# Reading a nanobody interface with a DUF6915 protein, mutation by mutation

The target is a DUF6915 domain-containing protein from Herpetosiphon, possibly represented here by a single domain. Its site combines helices bearing aromatic side chains with a short strand and neighboring loops.

Target sequence: MSHPYYHARSAAQRWGGVWQDYWPIEHWFDSSKSYCIDPRHRMLLHQPYGIELCLEIFGELWQRPSDHQTVPTELIAIQHIQEDFAGTVPSLEQWFDHTTTPAWLRPSTAIAAMCVERFVGNQADYHSFETWFNRPQRYGDDPRYKLLVLNTFAAFLCEQTLGIVWQRPSDAKQIPTRIIAEAIINRMCGGYIPAPLEILKFTPVKPWMSQGAKALSRQFAEALG

Starting nanobody (VHH) sequence: EVQLVESGGGLVQPGGSLTLSCAASGFTSGNPYDAWYRQAPGKKRELVAGIFNGIPPYYMDSVKGRFTISRDNAKNSVYLQMNSLRAEDTAVYYCARRDLGGRRSGSGYSSWGQGTLVTVSS

The predicted pose of the binder on its target:
Amino acid sequence: MSHPYYHARSAAQRWGGVWQDYWPIEHWFDSSKSYCIDPRHRMLLHQPYGIELCLEIFGELWQRPSDHQTVPTELIAIQHIQEDFAGTVPSLEQWFDHTTTPAWLRPSTAIAAMCVERFVGNQADYHSFETWFNRPQRYGDDPRYKLLVLNTFAAFLCEQTLGIVWQRPSDAKQIPTRIIAEAIINRMCGGYIPAPLEILKFTPVKPWMSQGAKALSRQFAEALG
Amino acid sequence: EVQLVESGGGLVQPGGSLTLSCAASGFTSGNPYDAWYRQAPGKKRELVAGIFNGIPPYYMDSVKGRFTISRDNAKNSVYLQMNSLRAEDTAVYYCARRDLGGRRSGSGYSSWGQGTLVTVSS
Repeated sequence: MSHPYYHARSAAQRWGGVWQDYWPIEHWFDSSKSYCIDPRHRMLLHQPYGIELCLEIFGELWQRPSDHQTVPTELIAIQHIQEDFAGTVPSLEQWFDHTTTPAWLRPSTAIAAMCVERFVGNQADYHSFETWFNRPQRYGDDPRYKLLVLNTFAAFLCEQTLGIVWQRPSDAKQIPTRIIAEAIINRMCGGYIPAPLEILKFTPVKPWMSQGAKALSRQFAEALG
Repeated sequence: EVQLVESGGGLVQPGGSLTLSCAASGFTSGNPYDAWYRQAPGKKRELVAGIFNGIPPYYMDSVKGRFTISRDNAKNSVYLQMNSLRAEDTAVYYCARRDLGGRRSGSGYSSWGQGTLVTVSS
């Protein structure tokens, strides 16, 4: 299991600054580990959809806290994933290969309508949630991609993207983002909010999911001696 | 607009402790990234520690194990607990906040405090 410190050191060696400059982004990519220690946890972010979220959260140009020089955020994100997967960025198609569809999955694109039903306002108020919860479908027609947004880790990511507190556009009312996100997940998951393992268990564990990460950790551990 | 006010600086002997506070005012809809910086006389401002909700805080090597950054979201405040202080920790300490969520691309700190002086001297 790669420790984000080793990714941060690698980024500093490549683009300059100090490893602490990269810690927010590098740890973020591995933050799914707190929800699941299984190698499949990387399915949640280590792919093109996760790169898009990274750019939205951290901006397209990352300004290093230590010296204010900039690095394209996409390069940091791609290198993290490539270090974990022997120089590749796995596609959603590759991750979802042989994934079975949970019987409880009730996918919907009518996110704003769900929100108006529960939280009042108008559908335009909830456009940001509709965009967020429909985003995985930009990467293919596979309804299983919705699983990336239908879990407790996704609720956390929604907070990081839309803020911890969301302000409703029509009346400026402040609502905890988690409340709206979890209501949407609950609705599409048959009345509960799955933990990441409850969605990841439908994808078989494959050897390529963990091999590069272990090698990187050994490399830096051996260098430190 | 977010405004930041540091407090808690002062004169302390080597080996002593201080707690710095940074009170933020103003609404933040994003997921803020807060940091402490310091600037010693004649030197450039340097990062000390950073904190971002949901990610463990991080520290520059010179202060790791001695300093602790924390945040109280209910009080909209950021703290720096400084233990085992050394003469080289003498500096004006600044807090800074950057909003990292939402639709904006690129980033810089949106707010800086005015600083609080820490002097470590026998």

Numbering runs sequentially along each chain, not by an antibody scheme. All structures and binding effects here are computed predictions, not laboratory measurements.

Initially, the binder's CDR2 lies against target Q20, W23, P24, H27, W28 and F58. CDR1 and the framework meet target P65, while CDR3 reaches target F58, E60 and H68. Each candidate is built from and compared with the template, the best design so far.

## Y33D and I55L

What happens when CDR1 takes Y33D and CDR2 takes I55L? Predicted binding is far weaker. In the template, binder Y33 rests against target P65, and binder I55 against target H27 and W28. The candidate has no reliable pose. Trading a ring for a charge could cost nonpolar contact, as could moving a side-chain branch, but the effects cannot be separated.

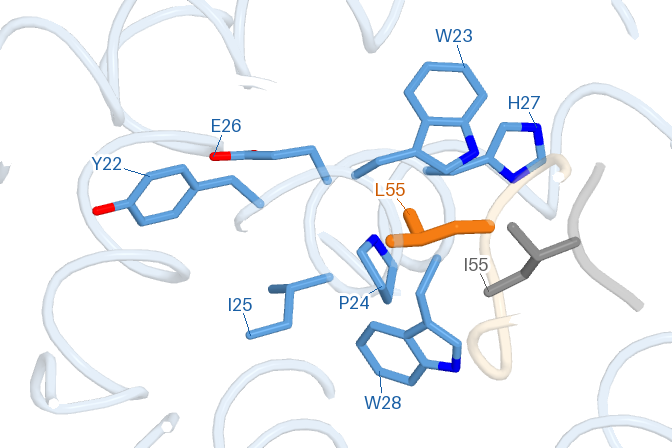
I55L overlaid on the template's pose, with the old side chain gray, the new one orange and target residues, including H27 and W28, blue. These views use one predicted model apiece and draw its polar contacts as dashes; a bond that most other predictions lack is treated as absent in the text.

## F52H

Can one ring replace another in CDR2, as in F52H? This candidate is predicted to bind far more weakly. Binder F52 sits against target F58, whereas the histidine variant cannot be placed with confidence. Histidine is smaller and more polar, so it probably suits this hydrophobic partner less well.

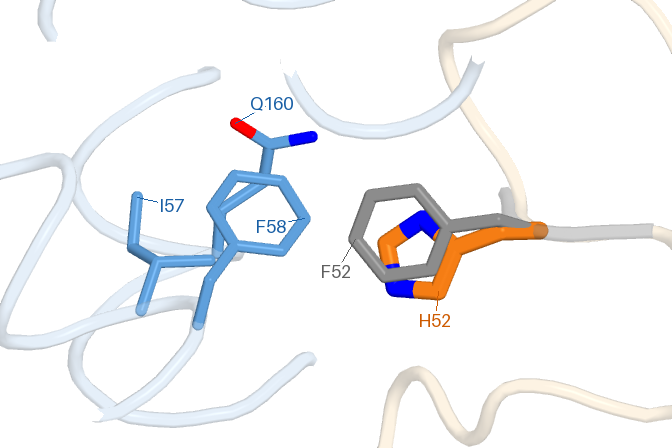
F52H superimposed on the template's pose, near target I57, F58 and Q160.

## I55Y and S107T

How does I55Y in CDR2 fare alongside S107T in CDR3? Predicted affinity is much lower. Binder I55 contacts target H27 and W28, while binder S107 only grazes target L61 and Q63. Both replacements add bulk, so crowding is plausible, but the new pose is uncertain and either could be responsible.

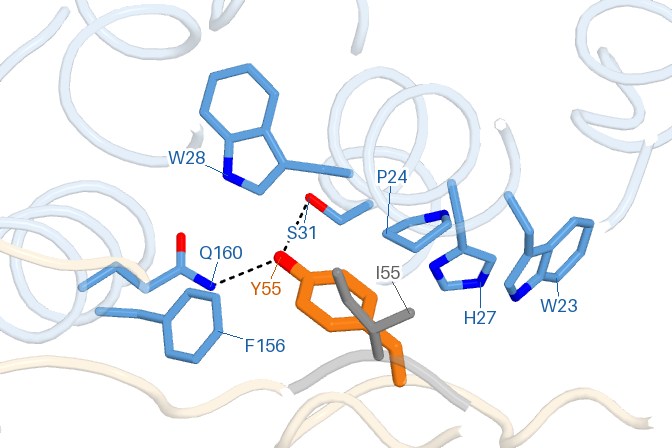
I55Y among target residues including W23, H27 and W28.

## F52L and R104K

What about F52L, which stays hydrophobic, with R104K in CDR3, which stays positive? The pair is predicted to destabilize the complex greatly, and no dependable pose emerges. Binder R104 hardly reaches target G59, so suspicion falls on removing the binder ring beside target F58. That agrees with F52H, although leucine is not tested alone.

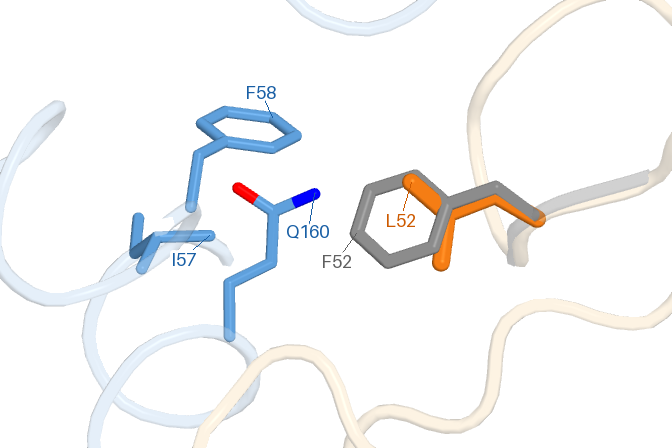
F52L laid over the template's pose, beside target I57, F58 and Q160.

## N53D and G106I

Does much change with N53D in CDR2 and G106I in CDR3? The candidate is far inferior by the score. Binder N53 lies lightly against target F156, Q160 and I164, and binder G106 against target G59, E60 and L61. These faint contacts do not explain the drop, and the new ones are unresolved. Added charge or reduced loop flexibility might contribute.

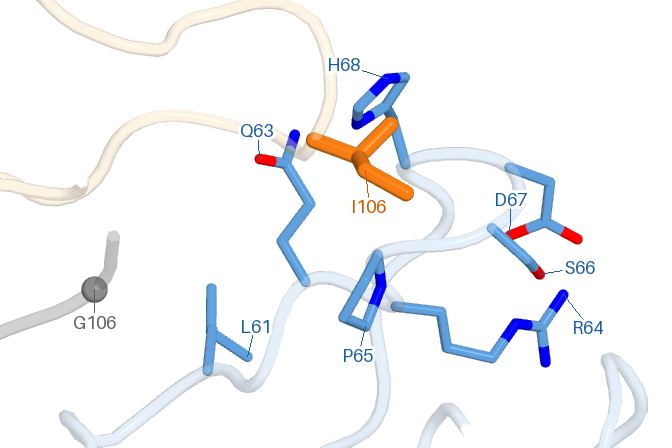
G106I overlaid on the template's pose, with target L61 and Q63 through H68.

## R98Y

Suppose CDR3 exchanges a charge for a ring through R98Y: what follows? Predicted binding becomes much weaker. Binder R98 only brushes target W62 and Q63, and the tyrosine has no trustworthy placement. Arginine's charge or flexible reach may matter more than those contacts suggest.

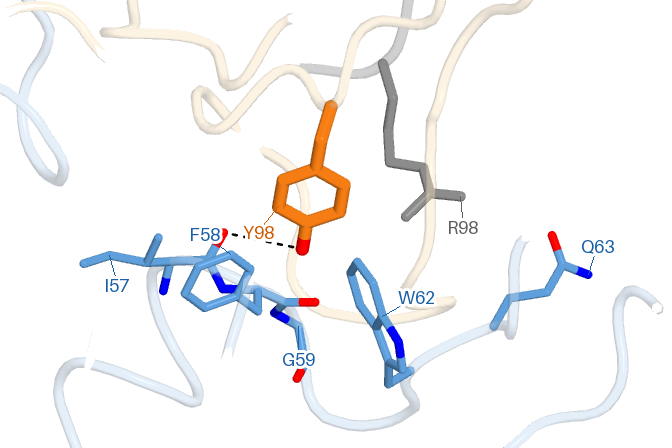
R98Y near target F58, W62 and Q63.

## P56L

What does P56L do in CDR2? It lowers predicted affinity. Binder P56 lies against target H27, and its backbone hydrogen-bonds to target W23. Leucine's contacts are uncertain, but proline restricts the backbone and may hold this loop in a shape that suits the target helix.

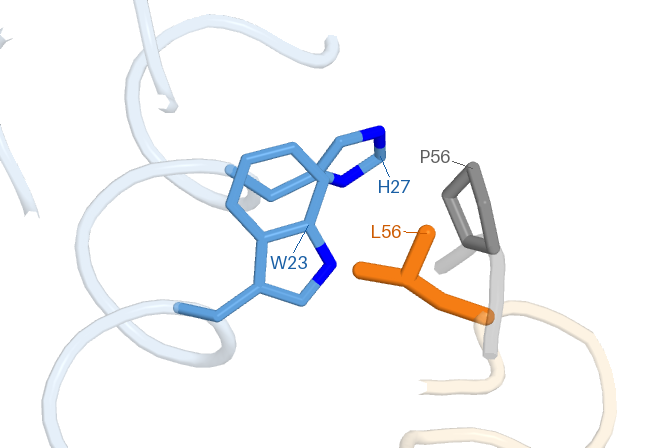
P56L beside target W23 and H27.

## P57F

And the neighboring proline, changed by P57F? This mutation is predicted to destabilize the complex severely. Binder P57 scarcely meets target W23, so lost contact is an unlikely explanation. With no reliable new pose, altered CDR2 shape or crowding by the ring remains a guess.

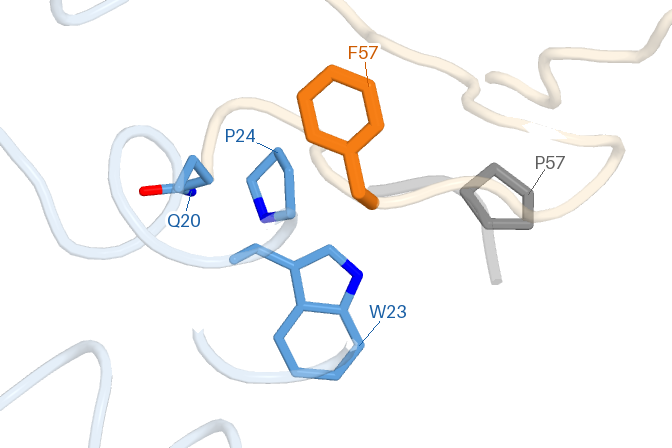
P57F superimposed on the template's pose, near target Q20, W23 and P24.

## G102Y

How does CDR3 respond to G102Y? Predicted affinity is about the same. Like the glycine, binder Y102 skims target E56, and it also brushes target T161. Elsewhere, binder L100 loses its packing against target F58. The ring seems to be accommodated without adding much, and it is not kept.

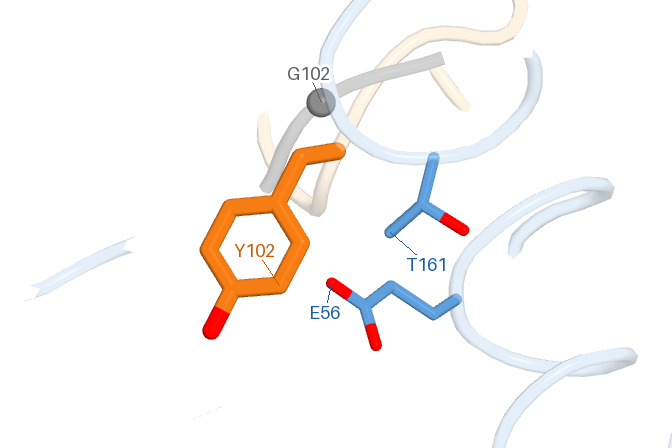
G102Y with target E56 and T161.

## R104S

What comes of shortening a CDR3 arginine with R104S? Predicted binding is essentially unchanged. The marginal contact with target G59 disappears and serine finds no steady partner, while binder N31 gains contact with target Q160. The arginine side chain appears dispensable, but the starting design remains the template.

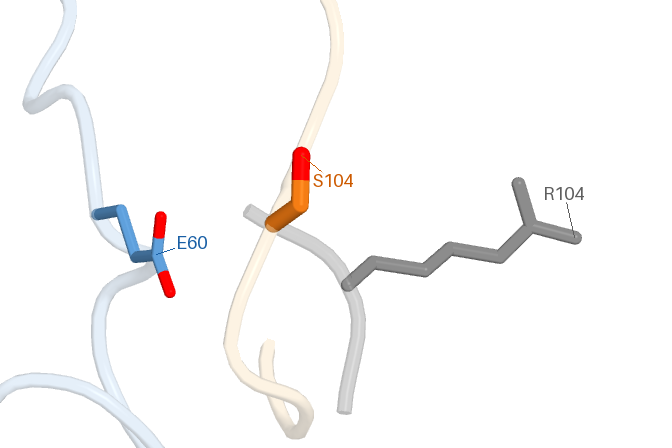
R104S near target E60, with the old binder laid onto the new pose.

## L100Y

Would an aromatic side chain suit CDR3 at L100Y? By the score, it is far inferior. Binder L100 nestles against target F58, and the variant has no well-defined pose. Tyrosine may be too long, or its hydroxyl too polar, for the space leucine fills.

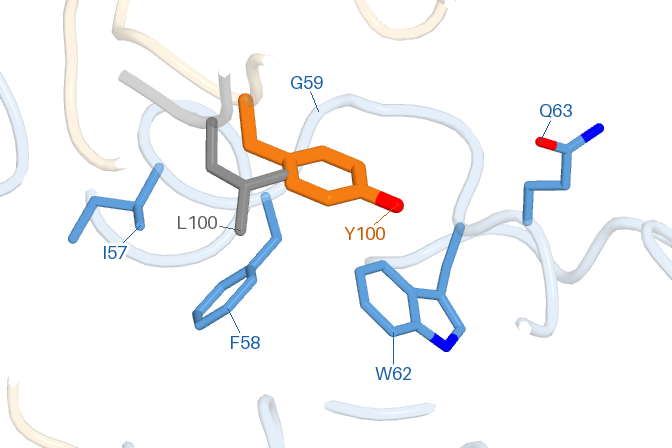
L100Y among target residues including I57, F58 and W62.

## G30Y and Y109V

What if CDR1 gains a tyrosine through G30Y while CDR3 loses one through Y109V? The candidate is predicted to bind far more tightly and becomes the template. Binder Y30 grazes target G163, just as glycine does. Binder Y109 leans on target H68, whereas V109 merely brushes target Q63. Meanwhile, binder Y33 gains packing against target P24.

The mutated residues' own contacts do not explain so large a gain. The binder may settle differently against the site, but neither mutation can be credited alone.

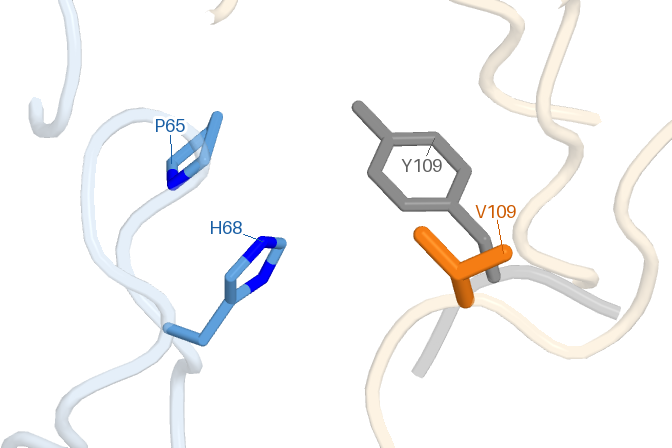
Y109V beside target P65 and H68.

## S29N and Y33F

On this template, what do the CDR1 mutations S29N and Y33F bring? Predicted affinity is lower, and neither is kept. Binder S29 lightly contacts target L162 through V165, while N29 forms a main-chain hydrogen bond with target G163. Binder F33 retains target P24 and P65 but loses the tyrosine's contact with target W62. Packing also disappears between binder L47 and target S66, and between binder M60 and target Q20. These losses may outweigh the new bond, though each mutation's share is unknown.

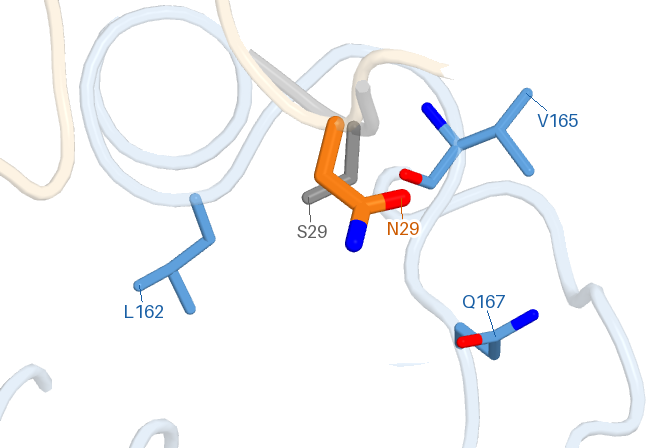
S29N near target L162, V165 and Q167.

## G106N

Where does G106N in CDR3 leave the design? Predicted binding is stronger, and this candidate becomes the template. The glycine skims target G59, E60 and L61, the asparagine only L61, and binder M60 gains contact with target V18. An indirect effect on how the binder sits is possible. Position 106 evidently need not be glycine, so flexibility alone is a doubtful explanation for the N53D and G106I result.

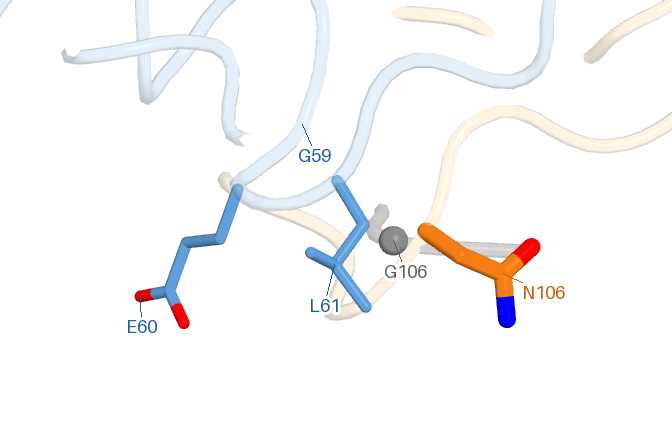
G106N alongside target G59, E60 and L61.

## I55N

How does a polar side chain fare in CDR2 with I55N? It is predicted to destabilize the complex substantially, so the template stays. Binder N55 still lies against target H27 and adds hydrogen bonds to that residue and the target P24 backbone, but it loses isoleucine's contact with target W28. Polar groups must shed water to bond at an interface, so the new bonds probably fail to repay the lost hydrophobic packing.

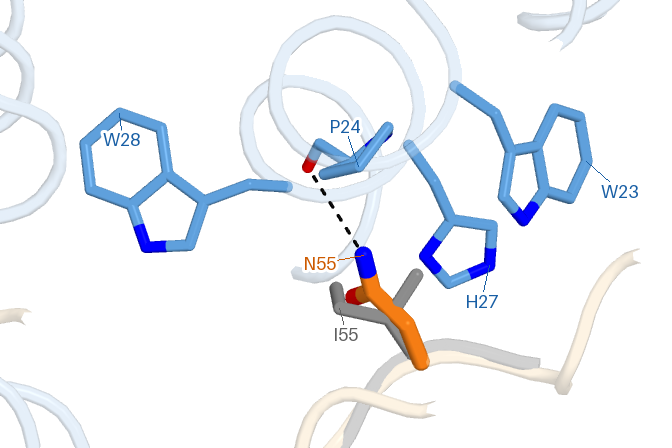
I55N with target W23, P24, H27 and W28.

## G30Y, Y109V and G106N together

The best design in the series carries these three mutations. It has a confidently modelled interface and is predicted to bind far more tightly than the start.

Final sequence: EVQLVESGGGLVQPGGSLTLSCAASGFTSYNPYDAWYRQAPGKKRELVAGIFNGIPPYYMDSVKGRFTISRDNAKNSVYLQMNSLRAEDTAVYYCARRDLGGRRSNSGVSSWGQGTLVTVSS

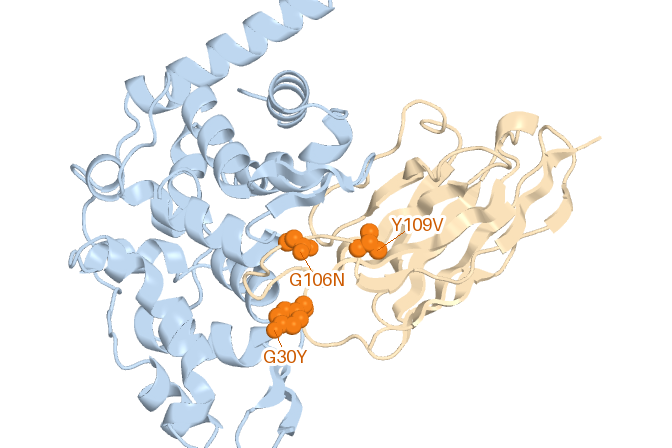
The whole final complex, with the target pale blue, the binder pale orange and the side chains from G30Y, G106N and Y109V as orange spheres.

## What does this target want from a binder?

The predictions favor closely fitted nonpolar side chains against the target's aromatic residues: binder F52 and L100 at target F58, and binder I55 at target H27 and W28. They also favor keeping the CDR2 prolines, P56 and P57. Binder Y33, Y37, L47 and R98 gather around target P65, while binder Y58 through D61 engage target Q20, although the framework positions, Y58 and Y59 go untested.

In the final model, CDR3 relies heavily on its backbone. Binder G101 through S105, along with S107, form main-chain hydrogen bonds with target E56, I57, E60 and L61, and binder R103 adds a salt bridge to target E60. This may explain why G102Y and R104S change little on the starting design.

The predictions prefer binder Y30 and V109 as a pair, with asparagine at 106. They disfavor histidine at 52, asparagine at 55, and tyrosine at 98 or 100. Above all, they caution against giving up a well-fitted nonpolar contact merely to gain a hydrogen bond.